Engineer: What surface does this minibinder cover?

Analyst: A largely helical face of a DUF3077 domain-containing protein from Pasteurellaceae, with nonpolar side chains bordered by charged residues and loops. All structures and binding effects here come from a computer model, not from measurement.

Engineer: The target sequence is MTNQIPTHCALSLKNTGKLNSAIERAKAILTLIRNDGADSENLENGAFYTSEDVIRTALGVASDLLEQAEQSSKVDFYLTREGKGNE

The 94-residue starting binder, our first template, is SEDEEELREILDLYEKDPEKAPKALAEFYKRFKKRNPKASDEQVQMLIAMVINMSPGFKVIEFDPDGSAANFDAALEENFGEEFLRDFRAFLAQ

Co-folded model of the target and the binder:
């Protein structure tokens, strides 16, 4: 068993790259969606310029990217000497 | 959607035969505007940017809808190079 909580962790260069890339792309997709049809002349229709089907696909891709980022940010925790190796 | 599929095919073409891709993109642009006669340049450009951003092999495009054709052109140049942009604009102008 473990009787202390790890205070440190490291994110690999590979996972750091995956995290940063996924965040950047998800943000770019969401920005395009947020600004789609934001012109004041189009506000009265309340609709996106881009078709609903493409918007839903893009939201799905953005959601998957955020899940990927979340997984890339997780670390394993070490167990203490009493639980040597793993608990 | 048919438009998303056509754009994905153009991105595939760029990877396989990049010299042909500018014409293909210009032809898509013209066909889209013909099928959607009320569509603005902003609308087709946002669609292109969206599909590129959904494609992990390409650089992310930050496209500001208040921006100009210059923002779109810069994004095309960054992803595909100056020659691609020049050819795209030339074919589009035909």
């Amino acid at each position: 068993m473990t009787n202390q909580i790890p205070t440190h962790c490291a994110l690999s260069l590979k996972n750091t790259g995956k995290l940063n890339s996924a965040i950047e792309r998800a943000k770019a997709i969401l920005t395009l969606i947020r600004n789609d049809g934001a012109d004041s002349e189009n506000l009265e229709n309340g609709a996106f310029y881009t078709s609903e089907d493409v918007i839903r696909t893009a939201l799905g891709v953005a959601s998957d990217l955020l899940e990927q980022a979340e997984q890339s940010s997780k670390v394993d925790f070490y167990l203490t000497r009493e639980g040597k190796g793993n608990e | 959607s048919e438009d998303e599929e056509e754009l994905r095919e153009i991105l595939d073409l760029y990877e396989k035969d990049p010299e042909k891709a500018p014409k293909a993109l210009a032809e898509f642009y013209k066909r889209f505007k013909k099928r959607n006669p009320k569509a603005s340049d902003e609308q087709v450009q946002m669609l292109i940017a969206m599909v590129i951003n959904m494609s992990p092999g390409f650089k992310v495009i930050e496209f500001d809808p208040d921006g100009s054709a210059a923002n779109f052109d810069a994004a095309l140049e960054e992803n595909f190079g100056e020659e691609f942009l020049r050819d795209f604009r030339a074919f589009l102008a035909q």

Each variant is compared with the template, the best design so far. What do E42F in helix 3 and the loop substitution V60F do?

Analyst: Computed binding goes down, so neither is kept. Binder Glu42 has no steady partner, while Val60 rests against target Glu24 and Arg25. With two bulky phenylalanines the binder cannot be placed reliably, leaving the cause open.

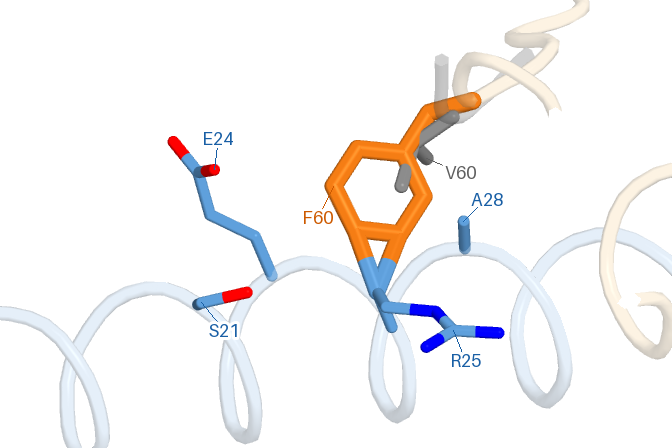
V60F near target Ser21, Glu24, Arg25 and Ala28, with the old side chain gray, the new orange and the target's residues blue. Here and below, any dashes link polar atoms that lie close in one sampled model; some don't hold up in repeat predictions, and the text doesn't count them.

Engineer: And E42Y with the loop substitution F63L?

Analyst: This variant outperforms in silico and becomes the template. Binder Tyr42 grazes target Asn35 and Asp39, and Leu63 keeps phenylalanine's contact with target Leu32, though binder Leu47 loosens from target Val54. Removing a negative charge near an acidic loop may help, but neither substitution is isolated.

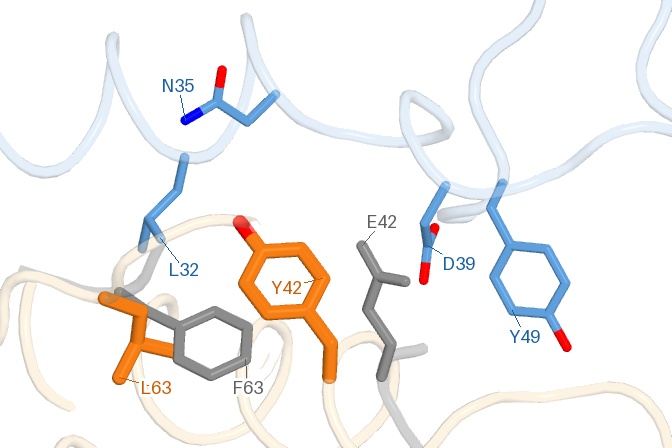
F63L and E42Y with target Leu32, Asn35, Asp39 and Tyr49.

Engineer: What about M54A in helix 3 and G67F in the loop?

Analyst: It comes out far behind in the prediction and is dropped. Binder Met54 lies against target Thr57, Ala58 and Val61, whereas the short alanine only brushes Ile29 and Val61. The binder shifts, gaining contacts with target Tyr49 and Ala28 but losing Ile33. Its Phe67 finds no steady partner.

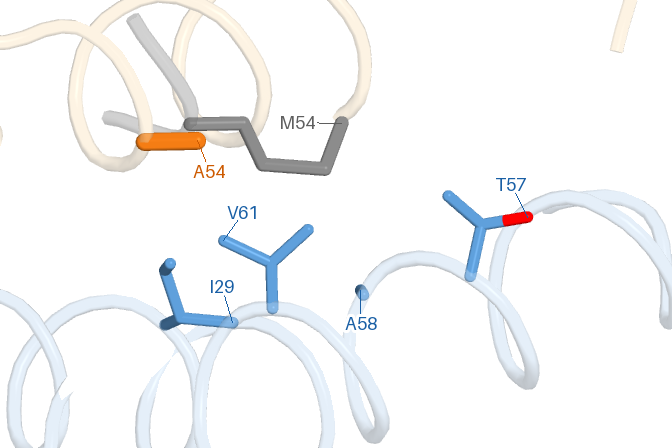
M54A with target Ile29, Thr57, Ala58 and Val61.

Engineer: How do the loop substitutions F58L and E62Q fare?

Analyst: Computed binding is about level, so the template stays. Binder position 58 hydrogen-bonds to target Arg25 through its backbone, which leucine also supplies. Binder Gln62 removes a like charge near target Glu24 and meets Thr31, without evident net benefit.

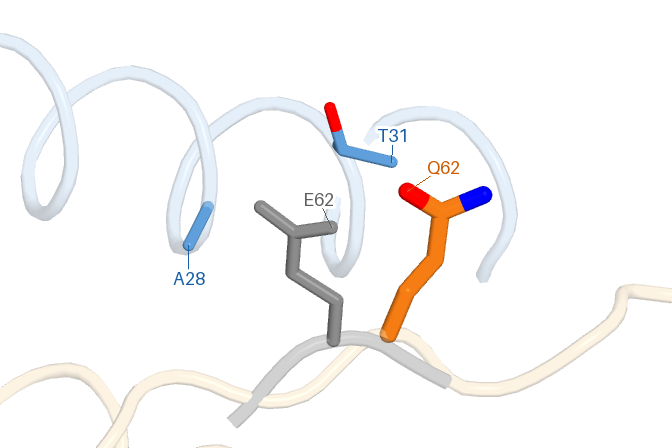
E62Q with target Ala28 and Thr31.

Engineer: What of E4N in helix 1, with A39D and F58E in loops?

Analyst: The variant is far inferior by the score and is set aside. In the template, binder Glu4 skims target Val54 and Thr57, Ala39 meets target Tyr49, and Phe58 bonds to target Arg25. No dependable arrangement emerges afterward; perhaps aspartate suits the aromatic neighbor poorly.

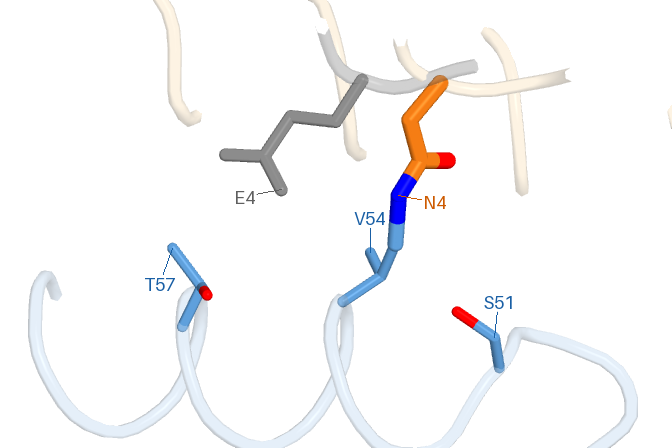
E4N with target Ser51, Val54 and Thr57.

Engineer: And Y42H, M54A, V60P and E62T together?

Analyst: They underperform in silico, and none stays. Binder His42 hydrogen-bonds to target Asp36 and meets Tyr49, but Ala54 makes only glancing contacts. Binder Pro60 exchanges target Arg25 for Ala28, and Thr62 brushes target Leu32. The binder also shifts, so the new hydrogen bond cannot be judged alone.

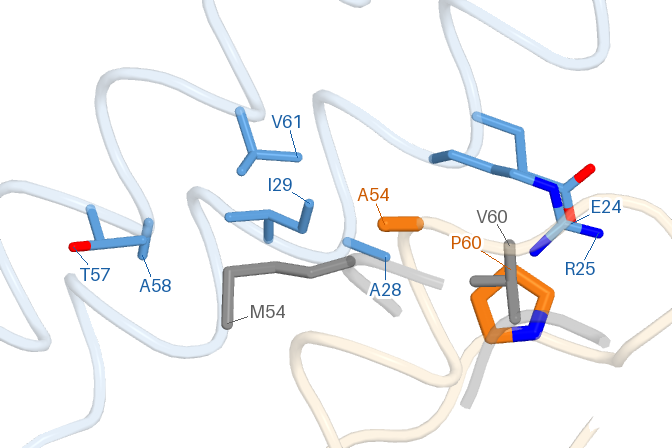
M54A and V60P with target Glu24, Arg25, Ala28, Ile29 and Val61.

Engineer: What happens with L47V, A49V and M50P in helix 3, plus E62D?

Analyst: Computed binding falls sharply, and the template stands. Binder Met50 sits against target Leu32, Ile33 and Ala58, flanked by light contacts from binder Leu47 and Ala49. The variant's placement is uncertain. Proline lacks the backbone hydrogen a helix needs and may distort this one.

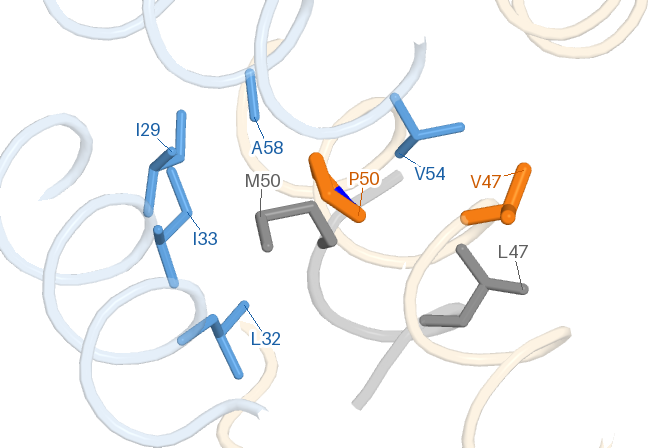
M50P and L47V with target Ile29, Leu32, Ile33, Val54 and Ala58.

Engineer: How about M46I and M54E in helix 3, with L63P and D64N?

Analyst: This is expected to be a much weaker binder and is discarded. Binder Met46 and Leu63 both cover target Leu32 in the template, and the variant has no trustworthy fit. Glutamate at 54 plausibly brings a charge against the largely nonpolar patch that methionine covers.

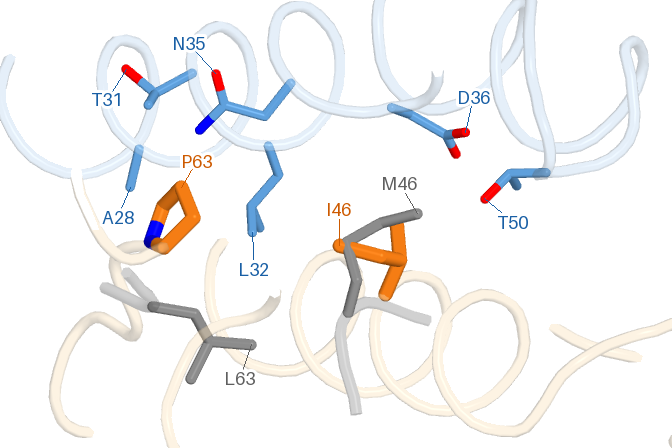
M46I and L63P with target Thr31, Leu32, Asp36 and Thr50.

Engineer: What do E4V, Q43D in helix 3, and G67F give?

Analyst: Computed binding goes up, and all three carry forward. Binder Val4 settles against target Val54, a nonpolar match. Binder Asp43 keeps target Tyr49 but trades a hydrogen bond to target Asp39 for a like-charge approach. Gains elsewhere may compensate: binder Tyr42 bonds to target Asn35's backbone, and binder Lys38 reaches target Asn42. Phe67 of the binder has no steady contact.

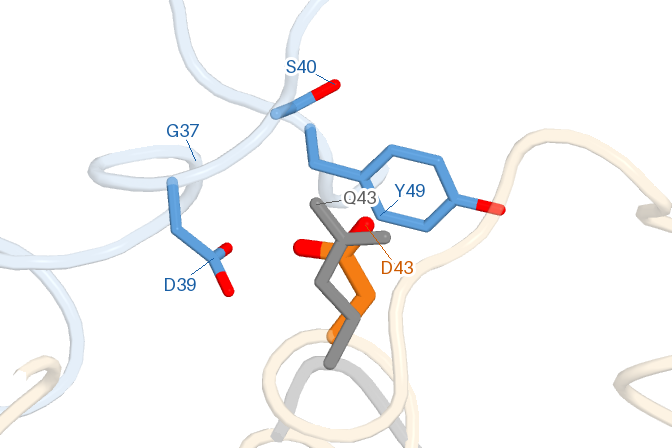
Q43D with target Gly37, Asp39, Ser40 and Tyr49.

Engineer: And K38Y, A39I, M46E and V60I?

Analyst: The variant underperforms heavily in silico and is not retained. Binder positions 38 and 39 lose target Asn42 and Tyr49, and Ile60 loses target Ala28. Binder Glu46 still reaches target Leu32 but puts its charge beside Asp36, which probably repels it.

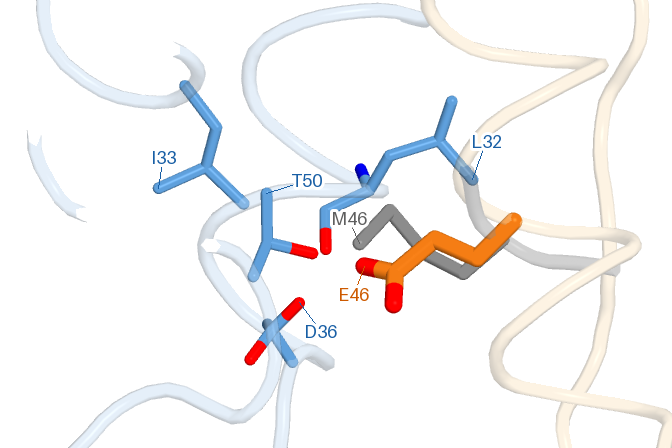
M46E with target Leu32, Ile33, Asp36 and Thr50.

Engineer: What about M50R, M54I, V60Y and L63K?

Analyst: They come out far behind in the prediction, leaving the template unchanged. Binder Met50 and Leu63 touch nonpolar target residues, including Leu32, where burying arginine or lysine is likely costly. That is an inference, since the new contacts are unresolved.

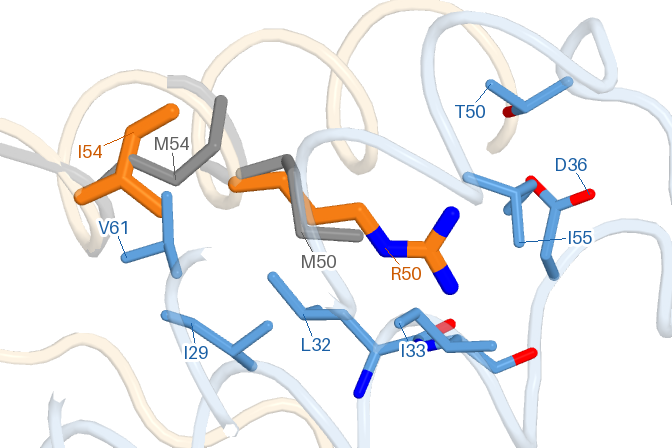
M54I and M50R, overlaid on the template's pose, with target Ile29, Leu32, Ile33 and Val61.

Engineer: How does M54A fare with the loop substitution D64G?

Analyst: It is superior by the score and becomes the template. Binder Ala54 gives up methionine's packing for light touches, and Gly64 grazes target Asn35. The binder shifts: its Val4 moves from target Val54 to Val61, its Tyr42 meets target Tyr49, and its Asp43 bonds to target Ser51. Since M54A also appears in two losing variants, its effect may depend on the surrounding sequence.

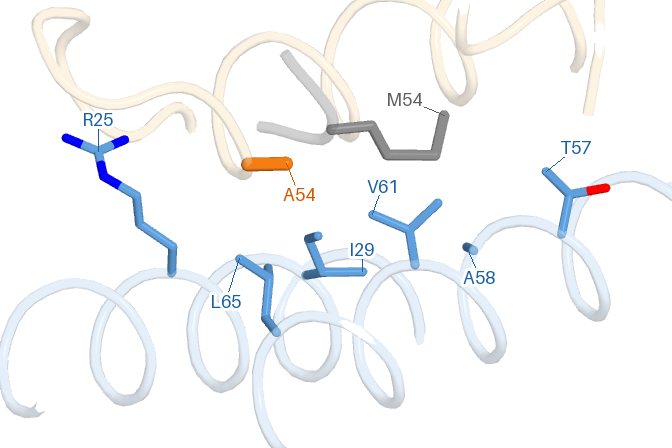
M54A with target Arg25, Ile29, Val61 and Leu65.

Engineer: What follows from D43A, M50E and F58L?

Analyst: Computed binding drops steeply, so none is adopted, and no reliable complex emerges. Alanine cannot make binder Asp43's side-chain hydrogen bonds to target Ser51. Binder Met50 now faces target Ile29, Thr57, Ala58 and Val61, probably a poor home for glutamate.

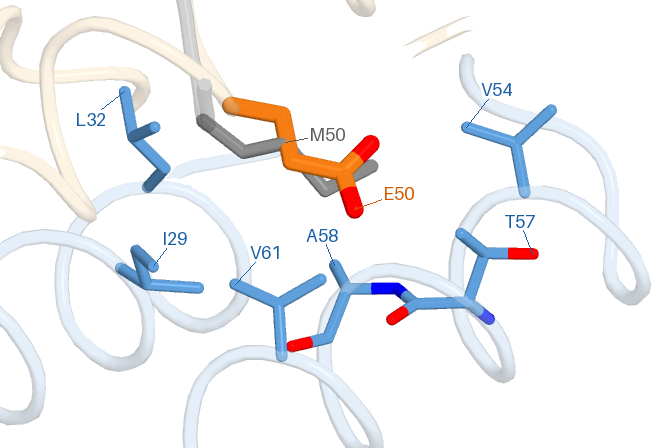
M50E, overlaid on the template's pose, with target Ile29, Thr57, Ala58 and Val61.

Engineer: And R8A in helix 1, N53I in helix 3 and I61T in the loop?

Analyst: The variant is inferior by the score, and the template holds. Binder Ile53 keeps the backbone bond to target Arg25 and spreads beyond Ala28 onto Ile29 and Leu32. However, binder Ala8 and Val4 lose target Val61, and Leu63 loses target Leu32. Binder Thr61 only skims target Glu24. Local gains may be offset by those losses.

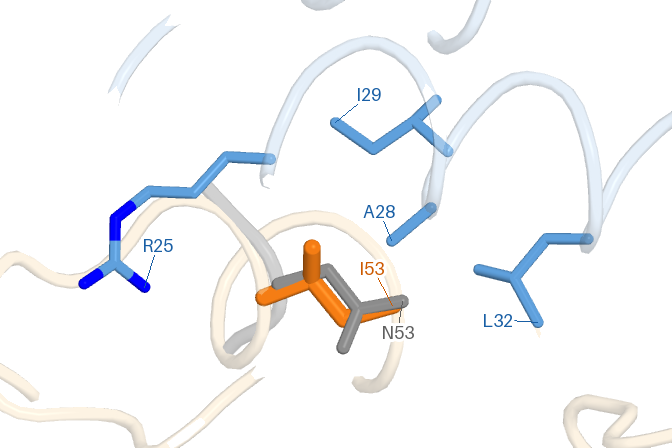
N53I with target Arg25, Ala28, Ile29 and Leu32.

Engineer: What about Y42E with M50D?

Analyst: A far weaker binder is expected, and both are dropped. Acids replace binder Tyr42, which leans on target Tyr49, and binder Met50, on the nonpolar patch. No placement is credible, but the cost of stripping water from these charges is a plausible cause.

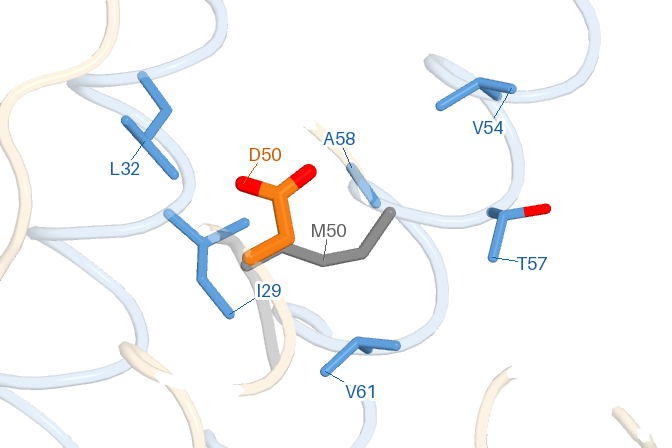
M50D, overlaid on the template's pose, with target Ile29, Ala58 and Val61.

Engineer: How do M50V and the loop substitutions P56V, V60T and D66G do?

Analyst: They come out ahead in the prediction and join the template. Binder Val50 retains target Ile29, Ala58 and Val61 with a smaller nonpolar side chain. Binder Thr60 adds target Arg25 to Ala28, Val56 brushes target Ser21 and Arg25, and Gly66 grazes target Asp39. The credit cannot be divided.

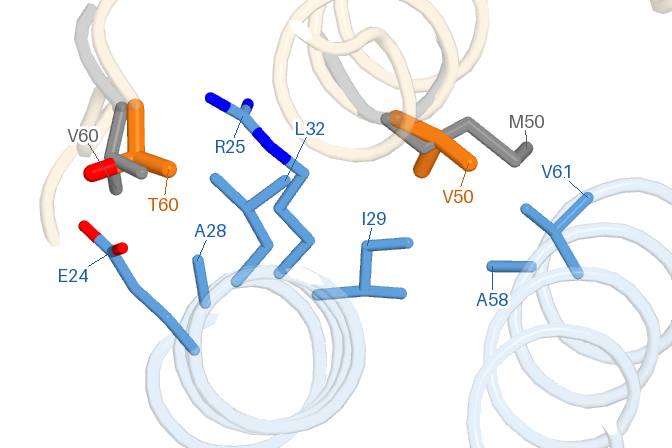
M50V and V60T with target Arg25, Ala28, Ile29, Ala58 and Val61.

Engineer: And V50L, P65L, G66L and F67L?

Analyst: Computed binding goes far down, so the template remains. Binder Val50 fits the nonpolar patch and Pro65 rests on target Ala38 and Asp39, but the variant cannot be positioned with confidence. Replacing proline and glycine may reshape the loop. Size at 50 is a doubtful explanation, given that earlier templates carry methionine.

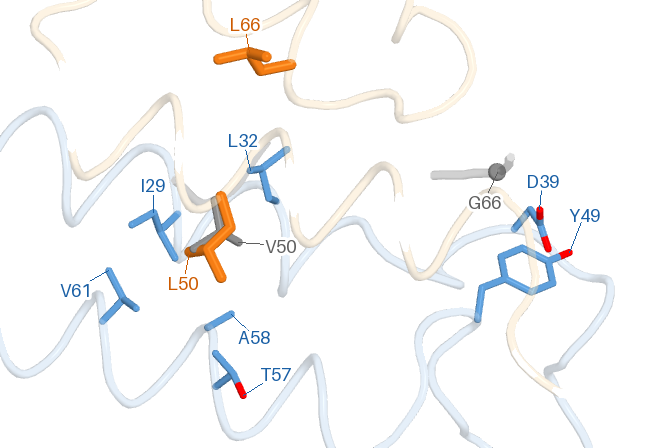
V50L and G66L with target Ile29, Asp39, Tyr49 and Val61.

Engineer: Which design is best overall?

Analyst: The one carrying E4V, E42Y, Q43D, M50V, M54A, P56V, V60T, F63L, D64G, D66G and G67F. It far outperforms the start in silico, with a confidently predicted interface. Its sequence is SEDVEELREILDLYEKDPEKAPKALAEFYKRFKKRNPKASDYDVQMLIAVVINASVGFKTIELGPGFSAANFDAALEENFGEEFLRDFRAFLAQ

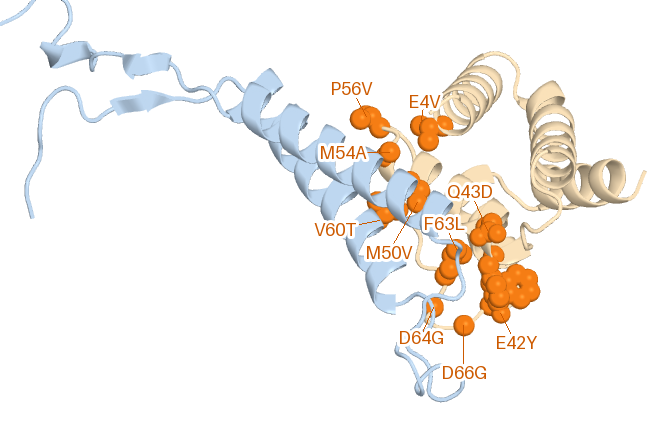
The final complex, with the target pale blue, the binder pale orange and side chains that differ from the start as orange spheres.

Engineer: What does this target want from a binder?

Analyst: The predictions favor a nonpolar center: binder Val50 against target Ile29, Ala58 and Val61, binder Val4 on target Val61, and binder Met46, Ala49 and Leu63 around target Leu32. At one edge, they favor aromatic Tyr42 on target Tyr49, a hydrogen-bond acceptor at 43 for target Ser51, and Pro65 against target Ala38 and Asp39. At the other, the binder's backbone at 53, 55 and 58 bonds to target Arg25, with a compact side chain at 60 alongside.

They disfavor variants with charges at binder positions 46, 50, 54 or 63, proline at 50 or 63, or aromatic bulk at 60. Because the substitutions come in groups, each single-position preference remains an inference.